# A Minibinder for a YbjN Domain-Containing Protein from Corynebacterium

The binder covers a largely nonpolar surface on a YbjN domain-containing protein from Corynebacterium. Two helical segments of the target, a strand and the neighboring loops make up the site, with polar side chains at its margins. All structures and outcomes described here are computed, and none is measured.

Target sequence: MTDTVTSPVAGPLEPLTQERLEAQLSGLNLQHFRNEEGLTVTAFPGMACFFEFAEIGCKITTRWLGLIESEEDTATVRLRANELNRFMPLVRTHPITRSDNSTIVLLEAPLFAPHGVTDGQLKAMLQFYFSTIHDLQRDLRKTLPHIADEMPPTGGSETTDADTTGTTEA

Starting binder sequence: MSEEQREILERVNRLVDELVEEKLGSDDSESRKRDVKRYLKGFVRFMVKNGADEEFIVRVIVEVVKRL

Computed backbone of the complex, before any changes:
């Protein structure tokens, strides 16, 4: 019998809490910890994700770990971020230039849950966000390939060539 | 994709078209409107495939379009 699919149970909306978020990360087999400021942190090769909770929901901020130190590279990534942000309203690419003239790239998304969220909804949003930031990292690596060449290899295997493409299923 | 999921996808995609056109209207290029619609439809498809309910997807779309 192939009619075993049950309809999703319309569960109650529950408040979005740090503990519920962490339970989802654990269910996705993602290591995580709380940093000095109390934010939940998880990571992927080349990216660190921070979850900051506030009154109306959660803000997810991912720092791309590529190091941008030149005015030319800063201008390049600002142009690309502007292009992406014109059509990607769910996850913003936000380059920030620091006082030492280095530029960091943040990938930011709000999780608005003023009336709560079910576990299924929370999981789906997290999976979408994680999928999106992996796509954006691939875009950033293509945009700044010399910076990508300087980043550490992912997953304990080296990528020694500049032509390493994202090999994720998709 | 089930037939029910396909129907949800079609309804919400039409809503995406309507909301983006209303919000961006004549103030933006046709290429930006097309790209925003495509991106949001990708989100809708992703969410439907992952079992999110239609009401939730619609609420996210409405909030996101307000911030365009």
């Amino acid at each position: 019998m192939t009619d075993t699919v049950t309809s999703p149970v319309a569960g109650p909306l529950e408040p979005l809490t740090q503990e519920r978020l962490e339970a989802q990360l654990s269910g996705l087999n993602l290591q995580h910890f709380r940093n000095e400021e109390g934010l939940t942190v998880t990571a992927f090769p080349g990216m660190a994700c921070f979850f900051e909770f506030a009154e109306i929901g959660c803000k997810i901020t991912t720092r791309w770990l590529g190091l941008i130190e030149s005015e030319e590279d800063t201008a390049t990534v600002r142009l690309r971020a502007n292009e992406l942000n014109r059509f990607m309203p769910l996850v913003r690419t936000h380059p920030i230039t620091r006082s030492d003239n280095s530029t960091i790239v943040l990938l930011e998304a709000p999780l608005f849950a003023p009336h709560g969220v079910t576990d299924g909804q929370l999981k789906a949003m997290l999976q979408f966000y994680f999928s999106t930031i992996h796509d954006l990292q691939r875009d950033l690596r293509k945009t700044l390939p010399h910076i990508a060449d300087e980043m550490p290899p992912t997953g304990g295997s080296e990528t020694t060539d500049a032509d390493t493409t994202g090999t994720t299923e998709a | 994709m089930s037939e029910e999921q396909r129907e949800i996808l079609e309804r919400v995609n039409r809503l995406v078209d309507e909301l983006v056109e209303e919000k961006l209207g004549s103030d933006d290029s046709e290429s930006r409107k097309r790209d925003v619609k495509r991106y949001l439809k990708g989100f809708v498809r992703f969410m439907v495939k992952n079992g999110a309910d239609e009401e939730f997807i619609v609420r996210v779309i409405v909030e996101v379009v307000k911030r365009l």

The 68-residue binder meets this surface mainly through its second and third helices. Every replacement is in the binder, and every residue numbered above 68 belongs to the target. Each mutant is built from, and compared with, the incumbent, meaning the best design so far.

## D28N/V36D/F43L

Loop residue D28 grazes target R86. On helix 2, V36 rests on F87, and F43 lies against L90, M125 and F128. Relative to the incumbent, D28N/V36D/F43L is predicted to bind more weakly. No reliable pose emerges, and the starting design stays. A carboxylate beside F87 and a smaller side chain at 43 could each spoil nonpolar packing.

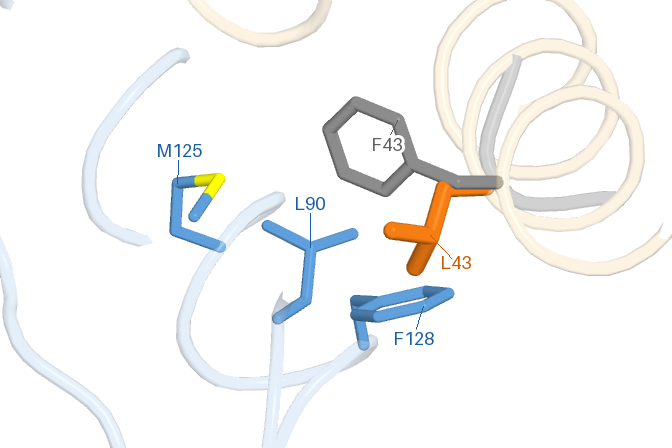
F43L, laid onto the earlier pose, near target L90, M125 and F128, with the old side chain gray, the new one orange and target residues blue. Here and below, any dashes link polar atoms that lie close in one sampled model; the text counts only contacts that most of the models share.

## M47Y/F56Q

M47 on helix 2 touches target A124 and M125, while F56 on helix 3 covers Q121 and M125. The predicted binding outcome for M47Y/F56Q, compared with the incumbent, is a large loss. The mutant cannot be placed with confidence. Both replacements bring polar groups toward M125, and tyrosine may also be too rigid for the space methionine fills.

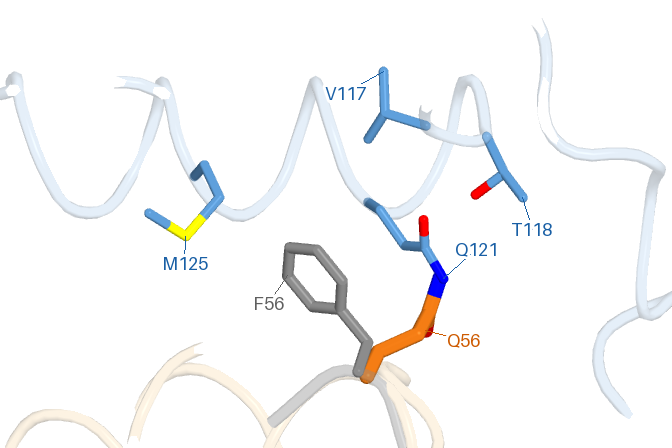
F56Q, laid onto the earlier pose, beside target V117, Q121 and M125.

## S31D/D35G/Y39F

On helix 2, S31 has no steady target contact, D35 leans on F87, and Y39 spans F87, M88, P89 and L90. In short, S31D/D35G/Y39F is expected to bind much better, and it becomes the incumbent.

D31 and G35 only brush F87. F39 keeps M88, P89 and L90 and trades F87 for F128, while binder S29 gains a hydrogen bond to R86. Removing a carboxylate and a hydroxyl from a nonpolar patch plausibly makes it easier to bury, although the credit belongs to the replacements as a set.

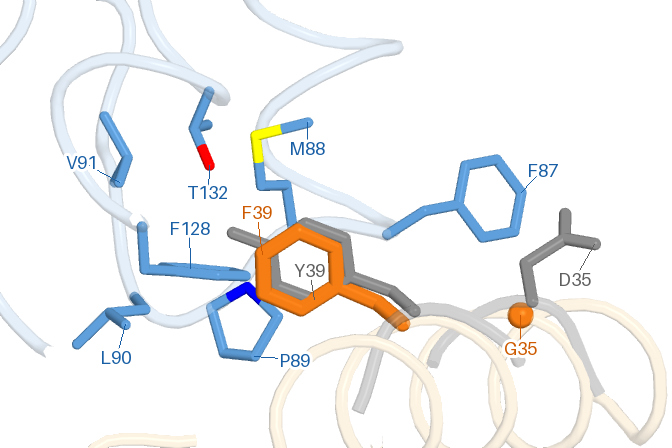
Y39F and D35G with target F87, M88, P89, L90 and F128.

## F39L/M47F/E63Q

F39 now lies across target M88, P89, L90 and F128, M47 meets A124 and M125, and E63 on helix 3 touches F112. Against the target, F39L/M47F/E63Q is predicted to perform far worse than the incumbent. Its pose is uncertain. Leucine may fit poorly at 39, or a ring at 47 may crowd the target helix.

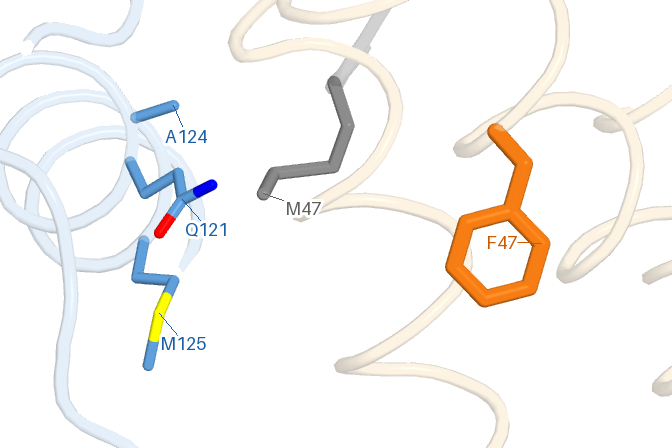
M47F, laid onto the earlier pose, near target Q121, A124 and M125.

## F43E/F46G/F56I

These phenylalanines all face the target: F43 at L90 and F128, F46 at Q127 and F128, and F56 at V117, Q121 and M125. Modelled binding of F43E/F46G/F56I is far weaker than the incumbent's. No dependable complex results. The mutant probably strips away too much nonpolar surface while setting a charge beside F128, and glycine may also loosen helix 2.

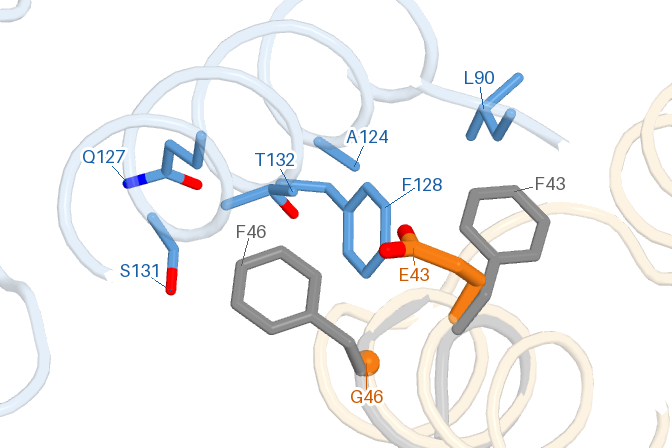
F43E and F46G, laid onto the earlier pose, with target L90, A124, Q127 and F128.

## D31W/F39V/F43L

D31 just reaches target F87, while F39 and F43, a helical turn apart, share L90 and F128. For D31W/F39V/F43L, the computed binding outcome is a heavy loss against the incumbent. The pose is again unresolved. Shrinking both rings likely leaves a gap that a tryptophan at the periphery cannot make up for.

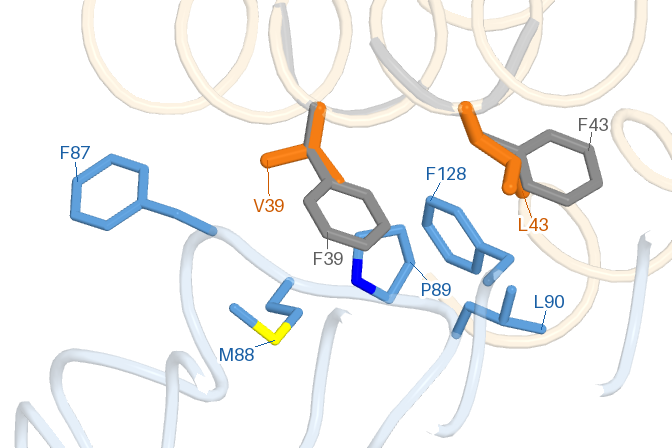
F39V and F43L, laid onto the earlier pose, near target M88, P89, L90 and F128.

## G35M/F46E/F56L

G35 skims target F87, F46 rests on Q127 and F128, and F56 covers V117, Q121 and M125. The short version for G35M/F46E/F56L is that much worse binding is predicted. With no trustworthy pose, the cause is open. Glutamate is a poor partner for the face of F128, and leucine offers less surface than the ring it replaces.

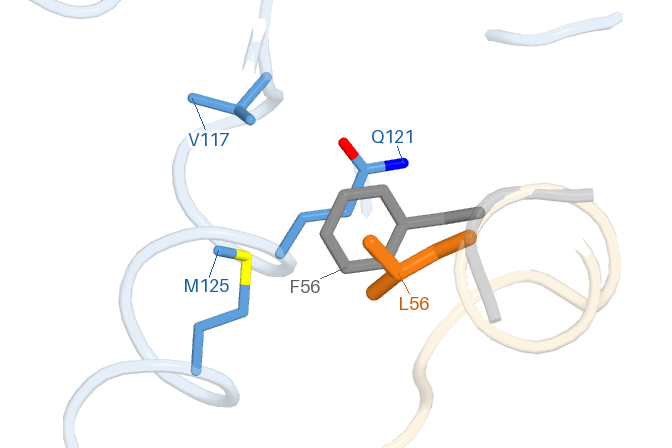
F56L, laid onto the earlier pose, beside target V117, Q121 and M125.

## D31E/F39H/N50E

D31 lightly touches target F87, and F39 contacts M88, P89, L90 and F128. N50, late in helix 2, grazes target V9, A124 and Q127. The D31E/F39H/N50E mutant is predicted to fare far worse than the incumbent.

E31 now lies on F87, E50 on A124 and binder L40 on L90, while H39 retains M88, P89 and L90 but loses F128. The new contacts may be costly, since pressing carboxylates and a polar imidazole against nonpolar groups deprives them of water.

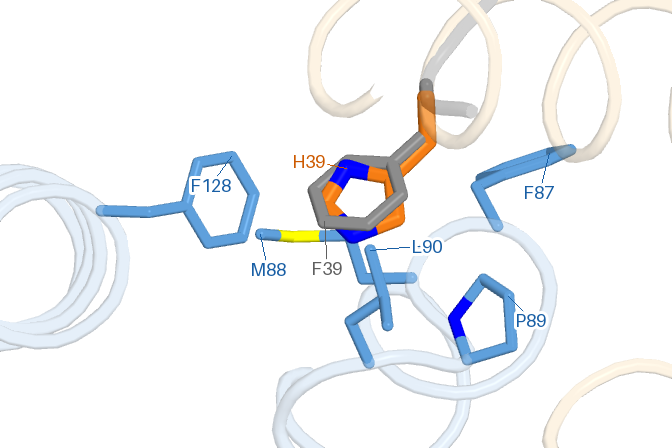
F39H with target M88, P89, L90 and F128.

## V48A/A52I

Neither V48 on helix 2 nor A52 in the following loop makes steady contact with the target. Compared with the incumbent, V48A/A52I is predicted to bind far more strongly, and both replacements are carried forward.

I52 settles against target Q121 and A124, whereas A48 stays out of the interface. Binder F46 adds A124, and F43 gives up L90. Isoleucine seems to fill space that alanine could not reach, although an indirect contribution from V48A cannot be excluded.

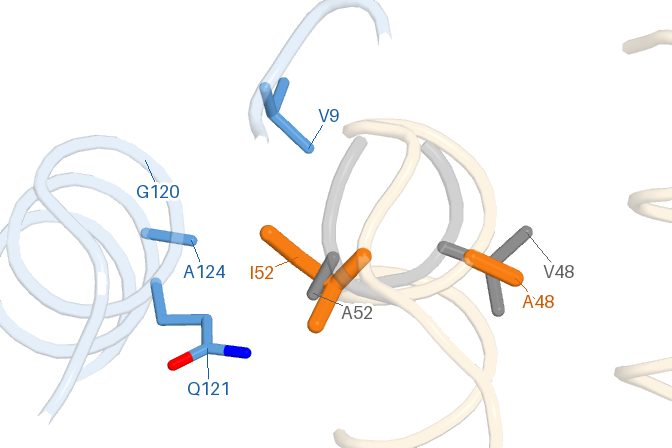
A52I and V48A with target V9, G120, Q121 and A124.

## F46M/N50T

In the new incumbent, F46 covers target A124, Q127 and F128, and N50 brushes A124 and Q127. The predicted result of F46M/N50T is a large loss of binding. No confident placement is found. Methionine may not reproduce the broad, flat face of the ring, and β-branched threonine may suit the helix poorly.

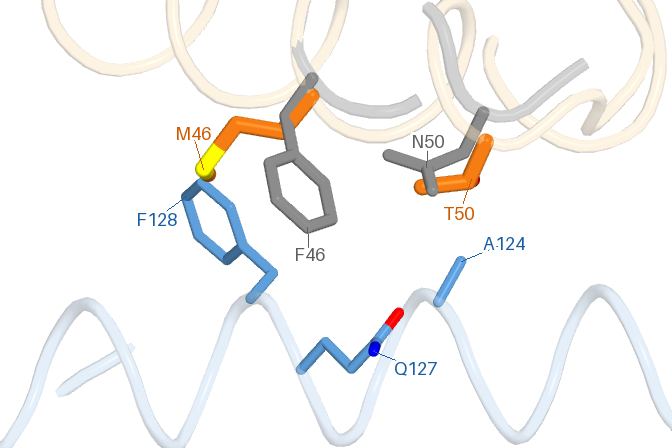
F46M and N50T, laid onto the earlier pose, near target A124, Q127 and F128.

## R32Q/F56W/L68I

R32 on helix 2 hydrogen-bonds to the backbone of target R86 and lies along R86 and F87. F56 touches V117, Q121 and M125, and the terminal L68 meets P89. In brief, R32Q/F56W/L68I is expected to bind much worse than the incumbent.

Q32 and I68 preserve their predecessors' contacts, but W56 loses V117 and binder V60 leaves M125. Binder F39 gains L90, and V64 gains F112. The larger indole may disturb how helix 3 sits on the target.

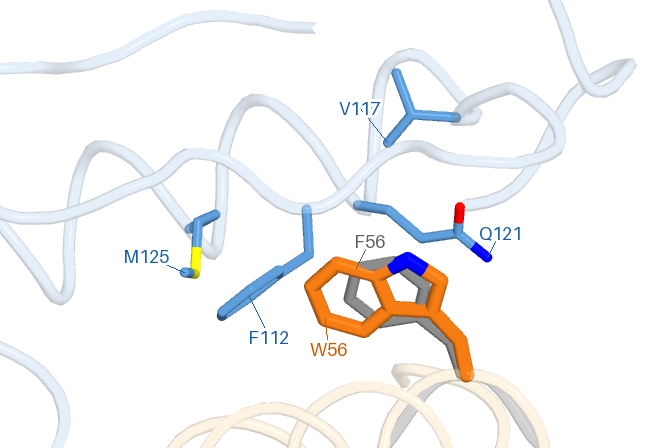
F56W with target F112, V117, Q121 and M125.

## F43V/F46L

F43 lies on target M125 and F128, and F46 on A124, Q127 and F128. Against the target, F43V/F46L performs far worse than the incumbent in the prediction. It has no well-defined pose. Both new side chains are hydrophobic, which suggests that size and shape also matter around F128.

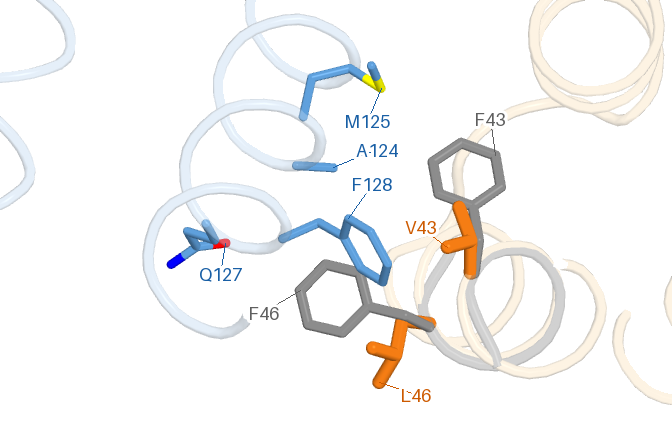
F46L and F43V, laid onto the earlier pose, with target A124, M125, Q127 and F128.

## F56Q/V64A/L68F

F56 covers target V117, Q121 and M125. Further along, V64 touches P89 and L90, and L68 touches P89. Beside the incumbent, F56Q/V64A/L68F is predicted to be a far weaker binder. The complex cannot be modelled reliably. Glutamine and alanine probably thin the nonpolar packing at both ends of helix 3, while the effect of the terminal ring is unknown.

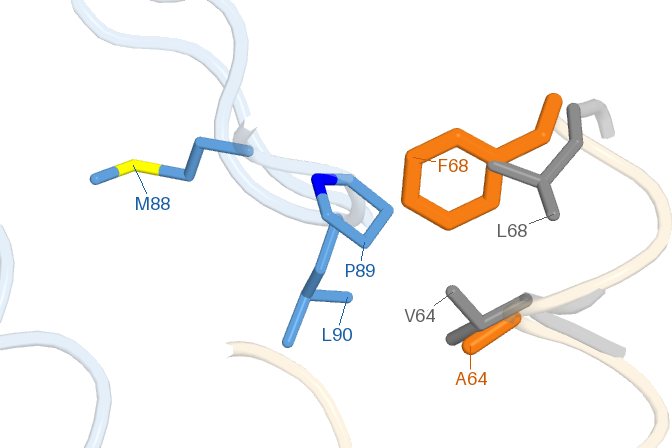
L68F and V64A, laid onto the earlier pose, near target M88, P89 and L90.

## R32H/R38E

R32 contacts target R86 and F87 and bonds to the R86 backbone, whereas R38, also on helix 2, has no steady target partner. The modelled binding outcome for R32H/R38E is a steep loss from the incumbent.

H32 keeps the bond and the packing on R86, but both it and binder V36 lose F87. Binder F39 and F43 gain L90, and E38 remains out of contact. Poorer coverage of F87 may be responsible, as may the charge reversal at 38.

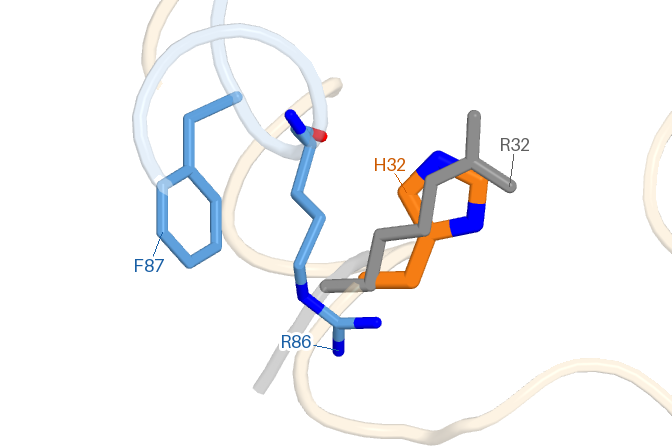
R32H with target R86 and F87.

## I52L/R59H/V64I

I52 sits on target Q121 and A124. On helix 3, R59 grazes H115, and V64 meets P89 and L90. Put briefly, much worse binding than the incumbent's is predicted for I52L/R59H/V64I.

The pose shifts. L52 retains only A124, binder D53 loses its hydrogen bond to Q121, and H59 has no steady contact, while I64 keeps P89 and L90. The branching at 52 may help seat the loop against Q121, though the added bulk at 64 could also move the binder.

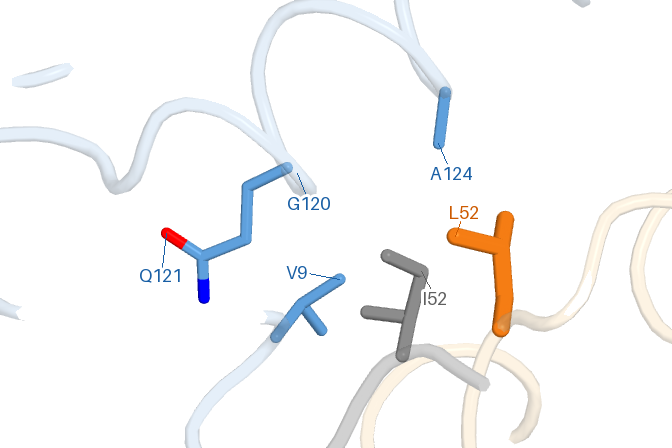
I52L with target V9, G120, Q121 and A124.

## D31E/F46L/R59H

D31 and R59 make only glancing contact with target F87 and H115, respectively, while F46 spans A124, Q127 and F128. The D31E/F46L/R59H mutant is computed to perform far worse than the incumbent.

L46 holds only F128, E31 rests on F87, and H59 loses H115. Binder V60 leaves M125, while F39 and F43 gain L90. Reduced reach at 46 is a plausible cause, but D31E and R59H each appear in another losing mutant too.

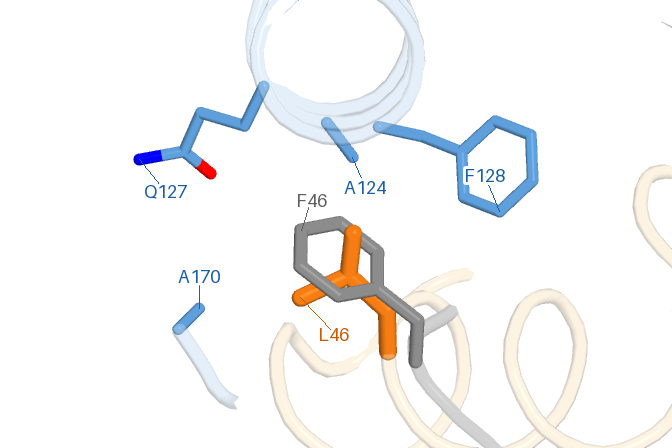
F46L with target A124, Q127 and F128.

## S29T/F39M/V64T

Loop residue S29 hydrogen-bonds to target R86. F39 contacts M88, P89, F128 and T132, and V64 meets P89 and L90. Predicted binding of S29T/F39M/V64T is about equivalent to that of the incumbent, which is retained.

T29 merely grazes R86, M39 keeps only M88 and P89, and T64 preserves valine's contacts. Binder V36 loses P89 and R67 loses F112, but L40 and F43 gain L90. Flexible, nonpolar methionine may let its neighbors compensate, and threonine closely matches valine in shape.

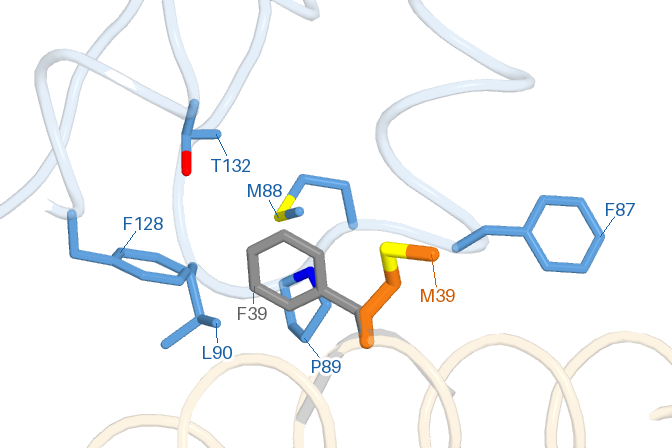
F39M with target M88, P89, F128 and T132.

## What the target wants from a binder

The best design carries S31D/D35G/Y39F/V48A/A52I. Its modelled interface is confident, and it is predicted to bind far better than the starting design.

Final binder sequence: MSEEQREILERVNRLVDELVEEKLGSDDSEDRKRGVKRFLKGFVRFMAKNGIDEEFIVRVIVEVVKRL

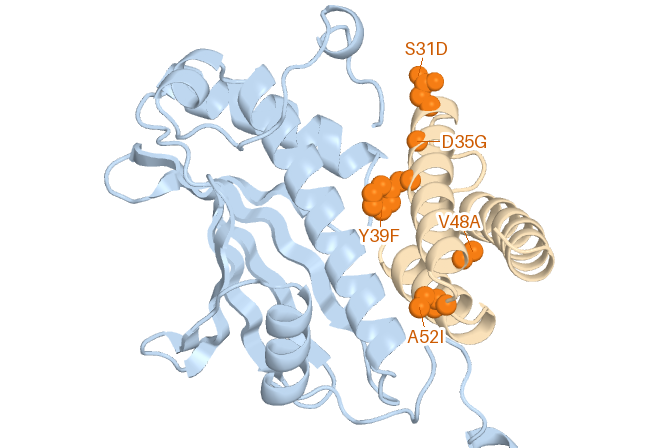
The whole final complex, with the target pale blue, the binder pale orange and side chains that differ from the start shown as orange spheres.

Because every mutant combines replacements, preferences at single positions remain inferences. The predictions favor a nonpolar center, with binder F43, F46, M47 and F56 covering the target surface around A124, M125 and F128. Every mutant that alters one of these loses ground, whether the substitute is smaller, larger or polar. Isoleucine is favored at 52, where it meets Q121 and A124 beside the hydrogen bond from D53 to Q121.

Over target F87, M88, P89 and L90, the predictions favor nonpolar side chains at binder 36, 39, 40 and 68. Position 39 suits phenylalanine and appears to tolerate methionine, whereas mutants with leucine, valine or histidine there fare poorly. Position 64 seems to suit a side chain the size of valine or threonine. At the rim, the favored design has D31, G35 and a long R32 reaching the R86 backbone and F87, while the S29 hydrogen bond appears dispensable.

The predictions argue against pressing new charges onto the nonpolar surface, resizing the central rings, and uncovering F87 or Q121.